User: What surface does this antibody Fv cover on its target, a DUF2249 domain-containing protein from Pseudomonadota?

Target: MNDLLDLRALPAPEPMERVLDALDSLADGARLRVLLAREPHPLYGILARTGYRWRSEWQDDGCLVTIARNA

Starting design: VH: QVQLVQSGAEVKKPGASVKVSCKASGYLSPTFMMNWMRQAPGQGLEWMGWIFDQNGETTYADKFQGRVTFTLDTSISTAYMELSRLRSDDTAVYYCAREDFDVDAPDKKDIWGQGTLVTVSS VL: DVVMTQSPLSLPVTLGQPASISCRSSQSVQSDNGINFLHWYLQKPGQSPQLLIYEASNRLSGVPDRFSGSGSGTDFTLKISRVEAEDVGVYYCMQLFNRRGTFGQGTKLEIK

The predicted pose of the binder on its target:
Amino acid sequence: MNDLLDLRALPAPEPMERVLDALDSLADGARLRVLLAREPHPLYGILARTGYRWRSEWQDDGCLVTIARNA
Amino acid sequence: QVQLVQSGAEVKKPGASVKVSCKASGYLSPTFMMNWMRQAPGQGLEWMGWIFDQNGETTYADKFQGRVTFTLDTSISTAYMELSRLRSDDTAVYYCAREDFDVDAPDKKDIWGQGTLVTVSS
Amino acid sequence: DVVMTQSPLSLPVTLGQPASISCRSSQSVQSDNGINFLHWYLQKPGQSPQLLIYEASNRLSGVPDRFSGSGSGTDFTLKISRVEAEDVGVYYCMQLFNRRGTFGQGTKLEIK
Repeated sequence: MNDLLDLRALPAPEPMERVLDALDSLADGARLRVLLAREPHPLYGILARTGYRWRSEWQDDGCLVTIARNA
Repeated sequence: QVQLVQSGAEVKKPGASVKVSCKASGYLSPTFMMNWMRQAPGQGLEWMGWIFDQNGETTYADKFQGRVTFTLDTSISTAYMELSRLRSDDTAVYYCAREDFDVDAPDKKDIWGQGTLVTVSS
Repeated sequence: DVVMTQSPLSLPVTLGQPASISCRSSQSVQSDNGINFLHWYLQKPGQSPQLLIYEASNRLSGVPDRFSGSGSGTDFTLKISRVEAEDVGVYYCMQLFNRRGTFGQGTKLEIK
């Protein structure tokens, strides 16, 4: 619960800025879990090109994206 | 609305360098990648690379590695592409294309400049 | 690098008839979670390229619904259900999956 970054209530551009800030400080081997109000297609393009893998799953009122650095 | 305006056409001699500017105006997402492409006369599009505004990270296509440099001056909303050691087969129209990353945007934004003709001739 | 191969390279079409353009990649452009980083552009005569379809099948706002994209992994198709005069130009597929992008050769669509 406390390791979840819930960004659903934030207005643009804050959700993307907060995700990118958290990724900059993500330790090797760690996961970042982010809850967003909608499926974040723009984020996927960044992740694919900048060396991350991710999994997304839809919940009742949000999209949970779990992110880690590629090995 | 966002517009990208590129610098004007250039004529260069082999061995010189060229620096093309790409200035953005209008509403700007704080997170973007600037892509650079070129198109030789009568030919298809060729991707040259991108620069990411968040950290200045760059990636260049293999054939341009060592000859091309991308930079950003965020204070004037301008991206630059510099290509060195020019040769005649570098004659092309050079394009910048801004890819905005806004998770709240209703649609993907992909905006292209008008193109800059660079002619390399002896 | 990933090689993108388009076919046909020249596509003359009768006004009002369907058109189909194939794009094949030498390596998968699909992420582990199923997203295909394959995009379709149109370059109309005398203009800069413009995005039509992103991530294989997502039509950009303002693009007519006669355009559709499909496919996954290495095989992709752009279809135009009923070609109009304004559809003339060169169509490019483009992958931007890992770090480096590549374009297909282009397909020139003309009204015959």

Model: It covers a largely helical patch, including Pro15, Met16, Leu20 and the stretch from His41 to Arg49, plus nearby loops and the strand residue Trp54. Numbering is sequential along each chain. All structures and outcomes here come from computed models of the interface, with nothing measured.

User: The starting design is the first baseline. One variant has glutamine in place of heavy-chain Ala105, which grazes target Arg38, and glutamate in place of light-chain Phe97, which rests on target Ala48. Is predicted binding unaffected?

Model: Yes, essentially. Each new side chain only brushes its predecessor's partner, suggesting that close contact from Phe97 is dispensable.

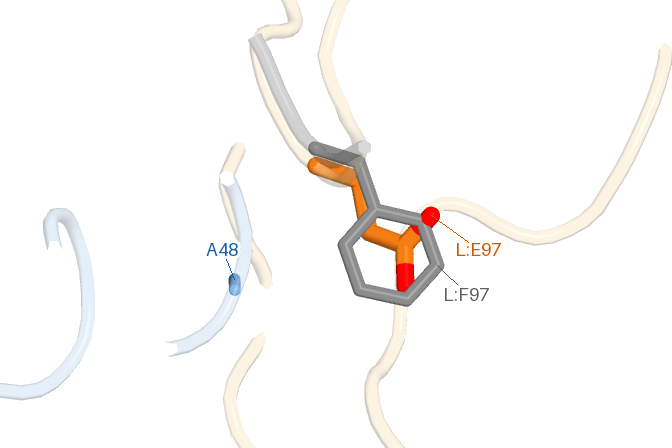
Glutamate (orange) in place of light-chain Phe97 (gray), with target Ala48 (blue). Each close-up shows one of several predicted models, with close polar atoms joined by dashes; the text counts only contacts that most of the models share.

User: Would methionine in place of heavy-chain Glu57, which skims target Thr50, plus isoleucine in place of light-chain Phe97, raise or lower binding?

Model: Neither, the prediction says. Methionine grazes target Arg49 and Thr50, and isoleucine hardly reaches Ala48. Both positions seem peripheral.

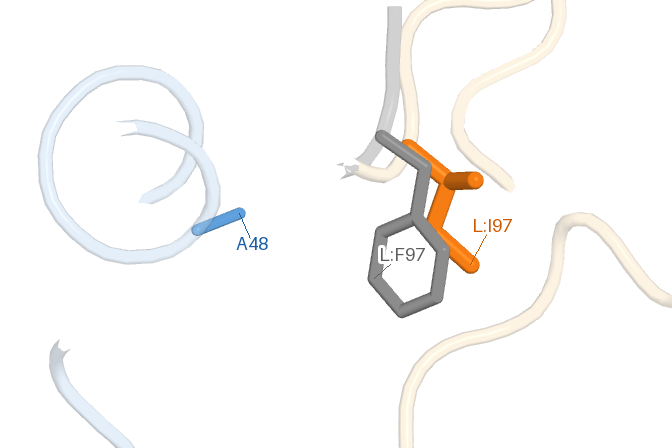
Isoleucine in place of light-chain Phe97, with target Ala48.

User: Heavy-chain Phe52 lies against target Ile46, and heavy-chain Pro106 brushes Arg38. Does threonine in place of Phe52, with tryptophan in place of Pro106, weaken or strengthen association?

Model: It is predicted to weaken it greatly, and the antibody cannot be placed reliably. Losing an aromatic contact or crowding CDR-H3 could be responsible, but the swaps cannot be separated.

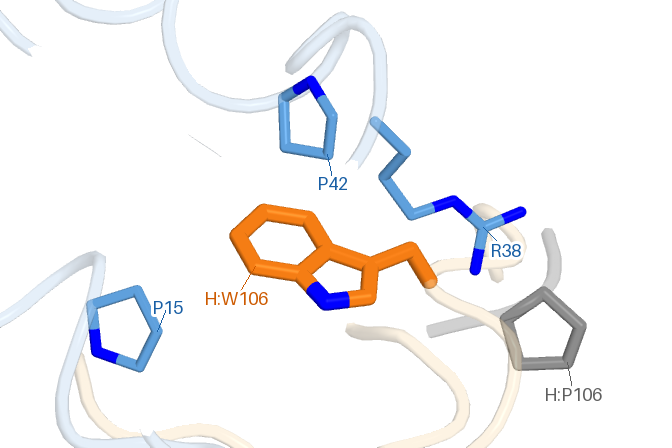
Tryptophan in place of heavy-chain Pro106, overlaid on the baseline pose, with target Pro15, Arg38 and Pro42.

User: Any penalty from leucine in place of light-chain Ile35, which contacts target Tyr44, plus tyrosine in place of light-chain Phe97?

Model: None predicted, and no bonus. These conservative swaps keep the contacts with target Tyr44 and Ala48, though light-chain Asn33 loses its hydrogen bond to the target's Trp54 backbone.

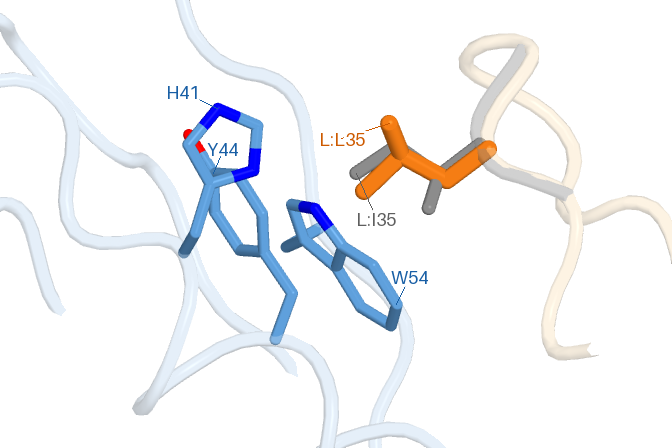
Leucine in place of light-chain Ile35, with target His41, Tyr44 and Trp54.

User: Take isoleucine in place of heavy-chain Val103, which meets target Pro15 and Pro40, and proline in place of light-chain Leu96, which lies against target Arg49. Does binding stay the same?

Model: Essentially, in the model. Isoleucine adds target Met16 and Leu36, while proline nearly lets go of Arg49. A gain may offset a loss, or neither may matter much.

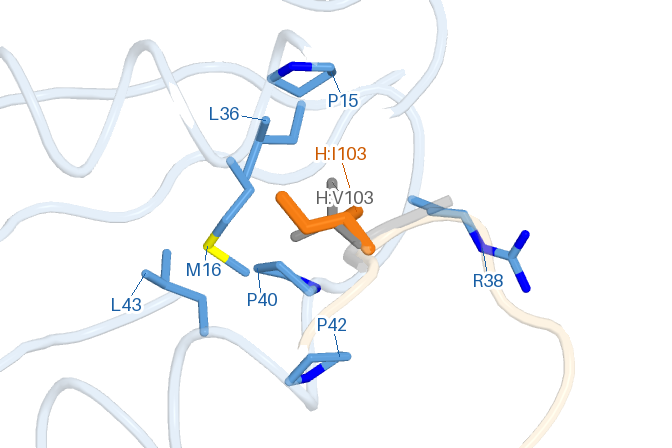
Isoleucine in place of heavy-chain Val103, with target Pro15, Met16, Leu36 and Pro40.

User: Heavy-chain Asp104 touches target Ala12 and hydrogen-bonds to its backbone. Would tyrosine in its place, with tryptophan in place of light-chain Leu96, raise or lower predicted binding?

Model: Probably neither. Tyrosine instead bonds to the target backbone at Leu7 and Ala37 and lies along Pro15 and Leu36 through Arg38. Tryptophan keeps contact with target Arg49, but heavy-chain Trp50 loses it. This looks like an even trade.

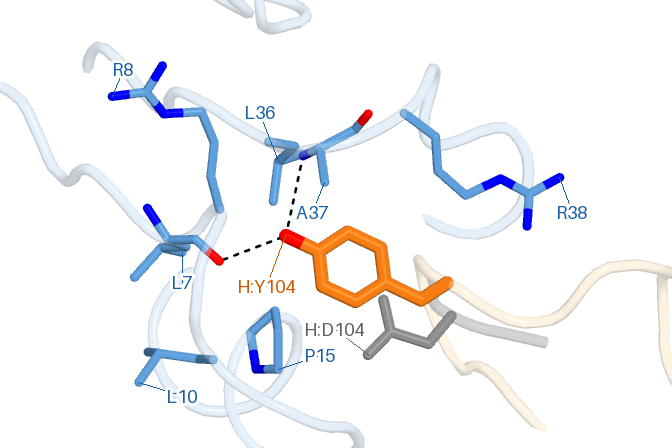
Tyrosine in place of heavy-chain Asp104, with target Leu7, Pro15, Leu36, Ala37 and Arg38.

User: Does serine in place of light-chain Asn33, which bonds to the target's Trp54 backbone, plus asparagine in place of light-chain Leu96, weaken or strengthen association?

Model: Neither, as modelled. Serine touches and hydrogen-bonds to Trp54, and asparagine stays against target Arg49, so both apparently stand in adequately.

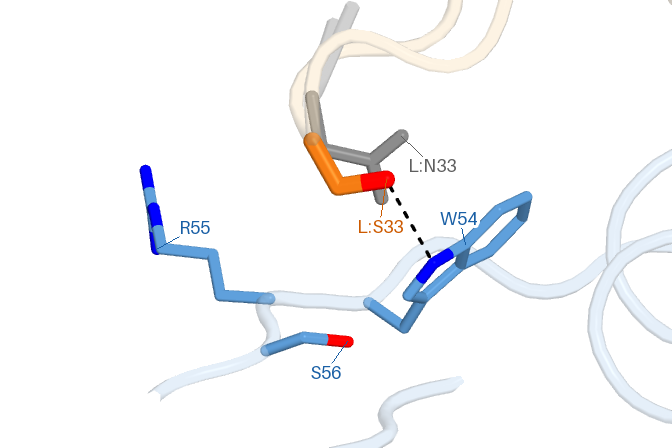
Serine in place of light-chain Asn33, with target Trp54, Arg55 and Ser56.

User: Any penalty from methionine alone in place of heavy-chain Val103, beside target Pro15 and Pro40?

Model: None; it is a large predicted bonus, and this becomes the baseline. Methionine reaches from CDR-H3 into the target's hydrophobic cluster of Pro15, Met16, Leu36 and Leu43. Its long, flexible side chain probably fits deeper than branched valine or isoleucine, although the isoleucine variant carries a second swap.

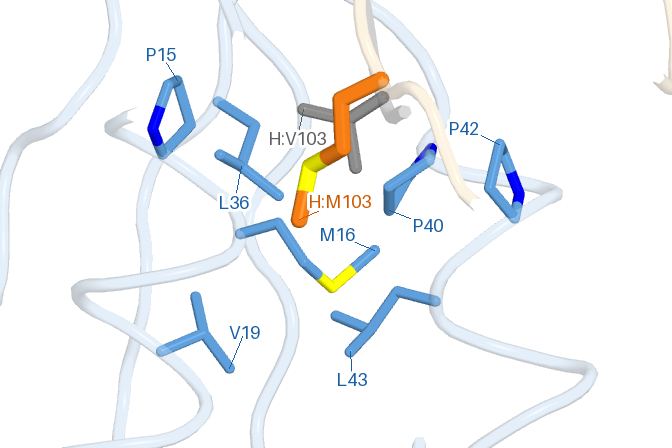
Methionine in place of heavy-chain Val103, with target Pro15, Met16, Leu36 and Leu43.

User: Heavy-chain Met33 rests on target Arg49, and light-chain Arg99 hydrogen-bonds to that residue's backbone. Would glutamate in place of Met33 and phenylalanine in place of Arg99 leave binding unaffected?

Model: No, predicted binding drops sharply, and no dependable arrangement emerges. Glutamate might seem suited to arginine, but burying its charge could be costly, as could losing the hydrogen bond.

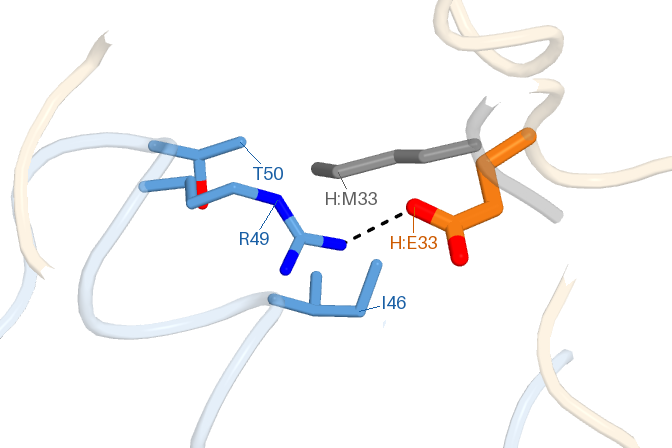
Glutamate in place of heavy-chain Met33, with target Ile46, Arg49 and Thr50.

User: Consider methionine in place of heavy-chain Phe101, which covers target Pro42 and Ile46, and leucine in place of light-chain Phe37, which meets target Tyr44, Ala48 and Trp54. Would predicted binding rise or fall?

Model: Most likely fall, by a lot. Methionine retains only Ile46, and leucine meets Ala48 and Arg49. Heavy-chain Met33 and Trp50 also leave target Arg49, suggesting that one or both rings help seat the antibody.

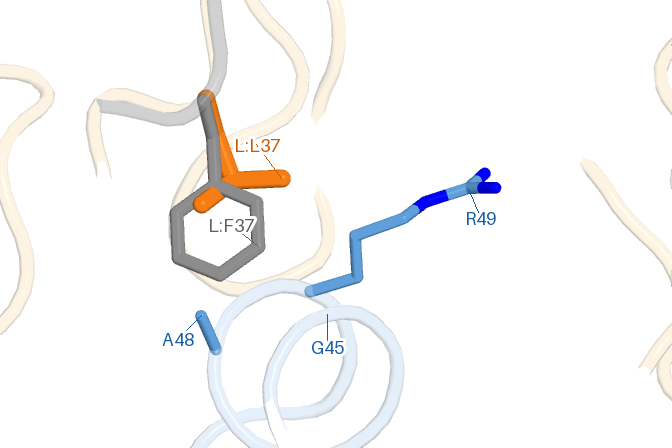
Leucine in place of light-chain Phe37, with the baseline overlaid on the new pose beside target Gly45, Ala48 and Arg49.

User: Does histidine in place of heavy-chain Gln54, against target Leu20, plus aspartate in place of light-chain Leu96, against target Arg49, weaken or strengthen association?

Model: It strengthens it in the prediction, and both swaps join the baseline. Histidine keeps Leu20 and hydrogen-bonds to target Asp24, while aspartate forms a salt bridge with Arg49. Either polar pairing could explain the gain.

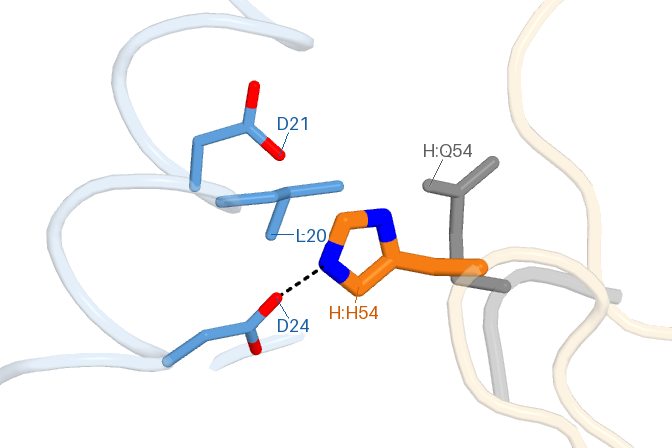
Histidine in place of heavy-chain Gln54, with target Leu20, Asp21 and Asp24.

User: Any penalty from aspartate in place of heavy-chain Glu99, which salt-bridges target Arg49, and valine in place of heavy-chain Asp110, which has no consistent target contact?

Model: None is expected, nor any bonus. The shorter acid keeps the bridge, which apparently suffices, and valine finds no lasting partner.

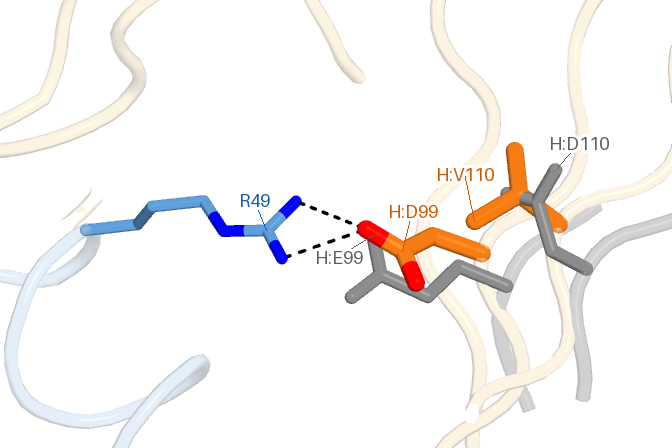
Aspartate and valine in place of heavy-chain Glu99 and Asp110, with target Arg49.

User: Is binding unaffected by phenylalanine in place of heavy-chain Met33 and threonine in place of light-chain Asp96, both partners of target Arg49?

Model: Yes, essentially, as computed. Phenylalanine spans target Ile46, Arg49 and Thr50, while threonine touches Arg49 without a salt bridge. Extra packing may compensate, or that bridge may contribute little.

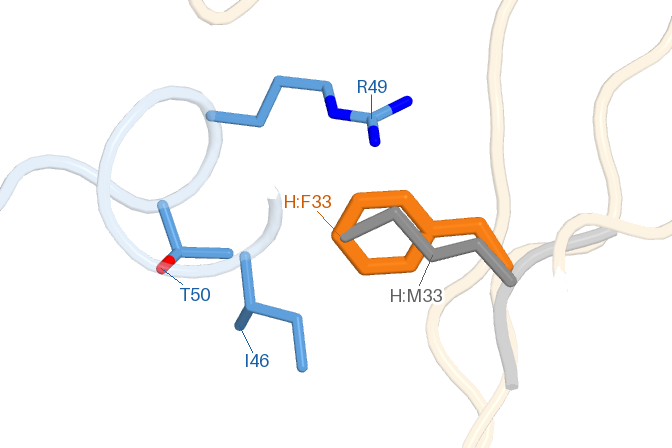
Phenylalanine in place of heavy-chain Met33, with target Ile46, Arg49 and Thr50.

User: Would serine in place of heavy-chain Asp53 and proline in place of light-chain Gly101 raise or lower binding? Neither original consistently touches the target.

Model: Raise it, the model suggests, and both enter the baseline. Serine has no stable contact, proline only skims target Arg49, and light-chain Asn33 gains a hydrogen bond to target Tyr44 as light-chain Asn98 loses one to Ala48. These contacts don't clearly explain the gain.

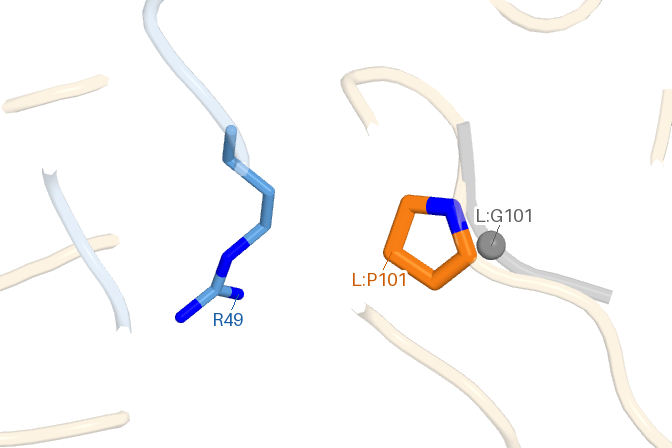
Proline in place of light-chain Gly101, with target Arg49.

User: Does serine in place of heavy-chain Pro30, which sits against target Pro13, weaken or strengthen association?

Model: Neither, by prediction. Serine leaves Pro13 and grazes target Glu17, so the proline contact seems expendable.

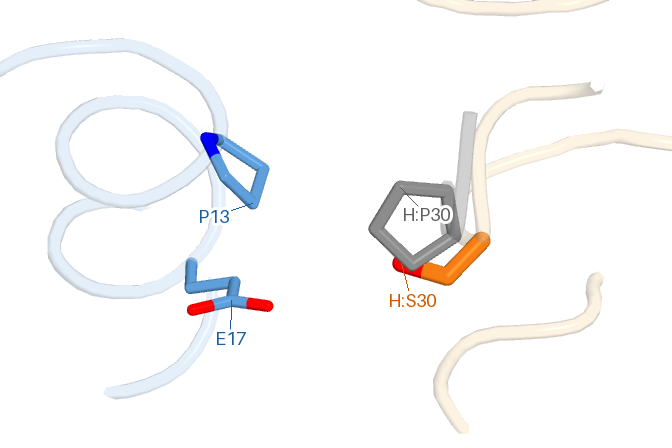
Serine in place of heavy-chain Pro30, with target Pro13 and Glu17.

User: Any penalty from asparagine in place of light-chain Glu55, which hydrogen-bonds to target His41, plus tyrosine in place of light-chain Phe97, now just brushing target Ala48 and Trp54?

Model: No computed penalty or bonus. Asparagine releases His41 and tyrosine settles against Ala48, so the lost bond is probably minor or compensated.

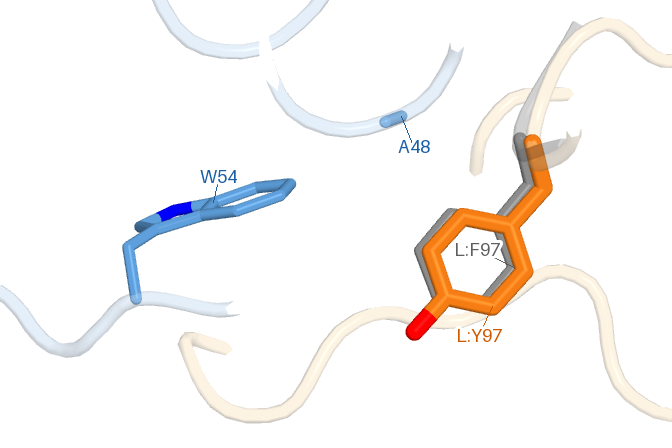
Tyrosine in place of light-chain Phe97, with target Ala48 and Trp54.

User: Would glycine in place of heavy-chain Asp104, still bonded to the target's Ala12 backbone, leave binding unaffected?

Model: Yes, predicted binding hardly moves. Glycine only grazes target Arg38, while heavy-chain Met103 adds target Pro42. As with tyrosine here, the Ala12 bond appears optional.

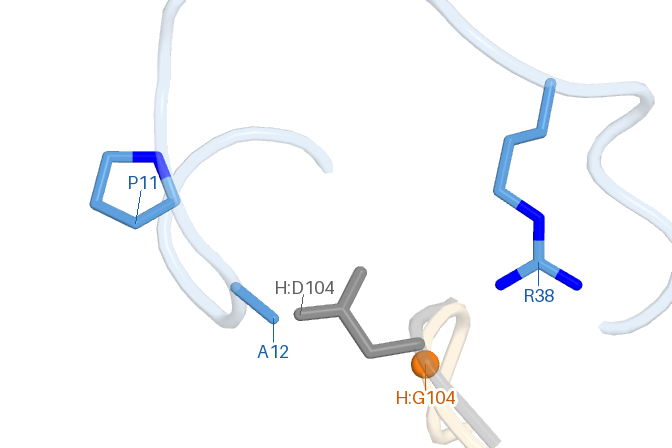
Glycine in place of heavy-chain Asp104, with target Pro11, Ala12 and Arg38.

User: Which design ranks best overall?

Model: The current baseline, with heavy-chain Ser53, His54 and Met103 and light-chain Asp96 and Pro101. It is predicted to bind far better than the start, with a confidently modelled interface.

Its sequence: VH: QVQLVQSGAEVKKPGASVKVSCKASGYLSPTFMMNWMRQAPGQGLEWMGWIFSHNGETTYADKFQGRVTFTLDTSISTAYMELSRLRSDDTAVYYCAREDFDMDAPDKKDIWGQGTLVTVSS VL: DVVMTQSPLSLPVTLGQPASISCRSSQSVQSDNGINFLHWYLQKPGQSPQLLIYEASNRLSGVPDRFSGSGSGTDFTLKISRVEAEDVGVYYCMQDFNRRPTFGQGTKLEIK

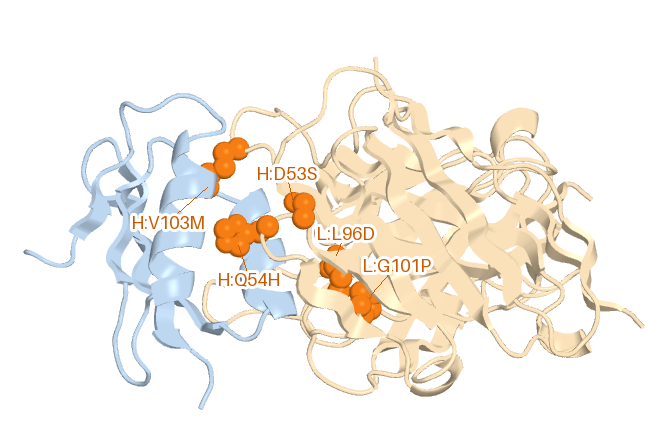
The whole complex, with the target pale blue, the antibody pale orange and the side chains that differ from the start as orange spheres.

User: What does this target want from a binder?

Model: Most clearly, the predictions favor a long, flexible hydrophobic side chain at heavy-chain 103, among target Pro15, Met16 and Leu36. Around target Arg49, the best design keeps an acid at heavy-chain 99 and hydrophobic bulk at heavy-chain 33 and 50. Heavy-chain His54 with light-chain Asp96 is favored as a pair, although the aspartate's salt bridge is absent from the final model. So is heavy-chain Ser53 with light-chain Pro101. Heavy-chain 30 and 104 and light-chain 97 appear tolerant.

The predictions also favor keeping the rings of heavy-chain Phe52 and Phe101 and light-chain Phe37. They caution against an acid at heavy-chain 33, a bulky residue at heavy-chain 106 and losing light-chain Arg99, though all of these warnings rest on paired swaps.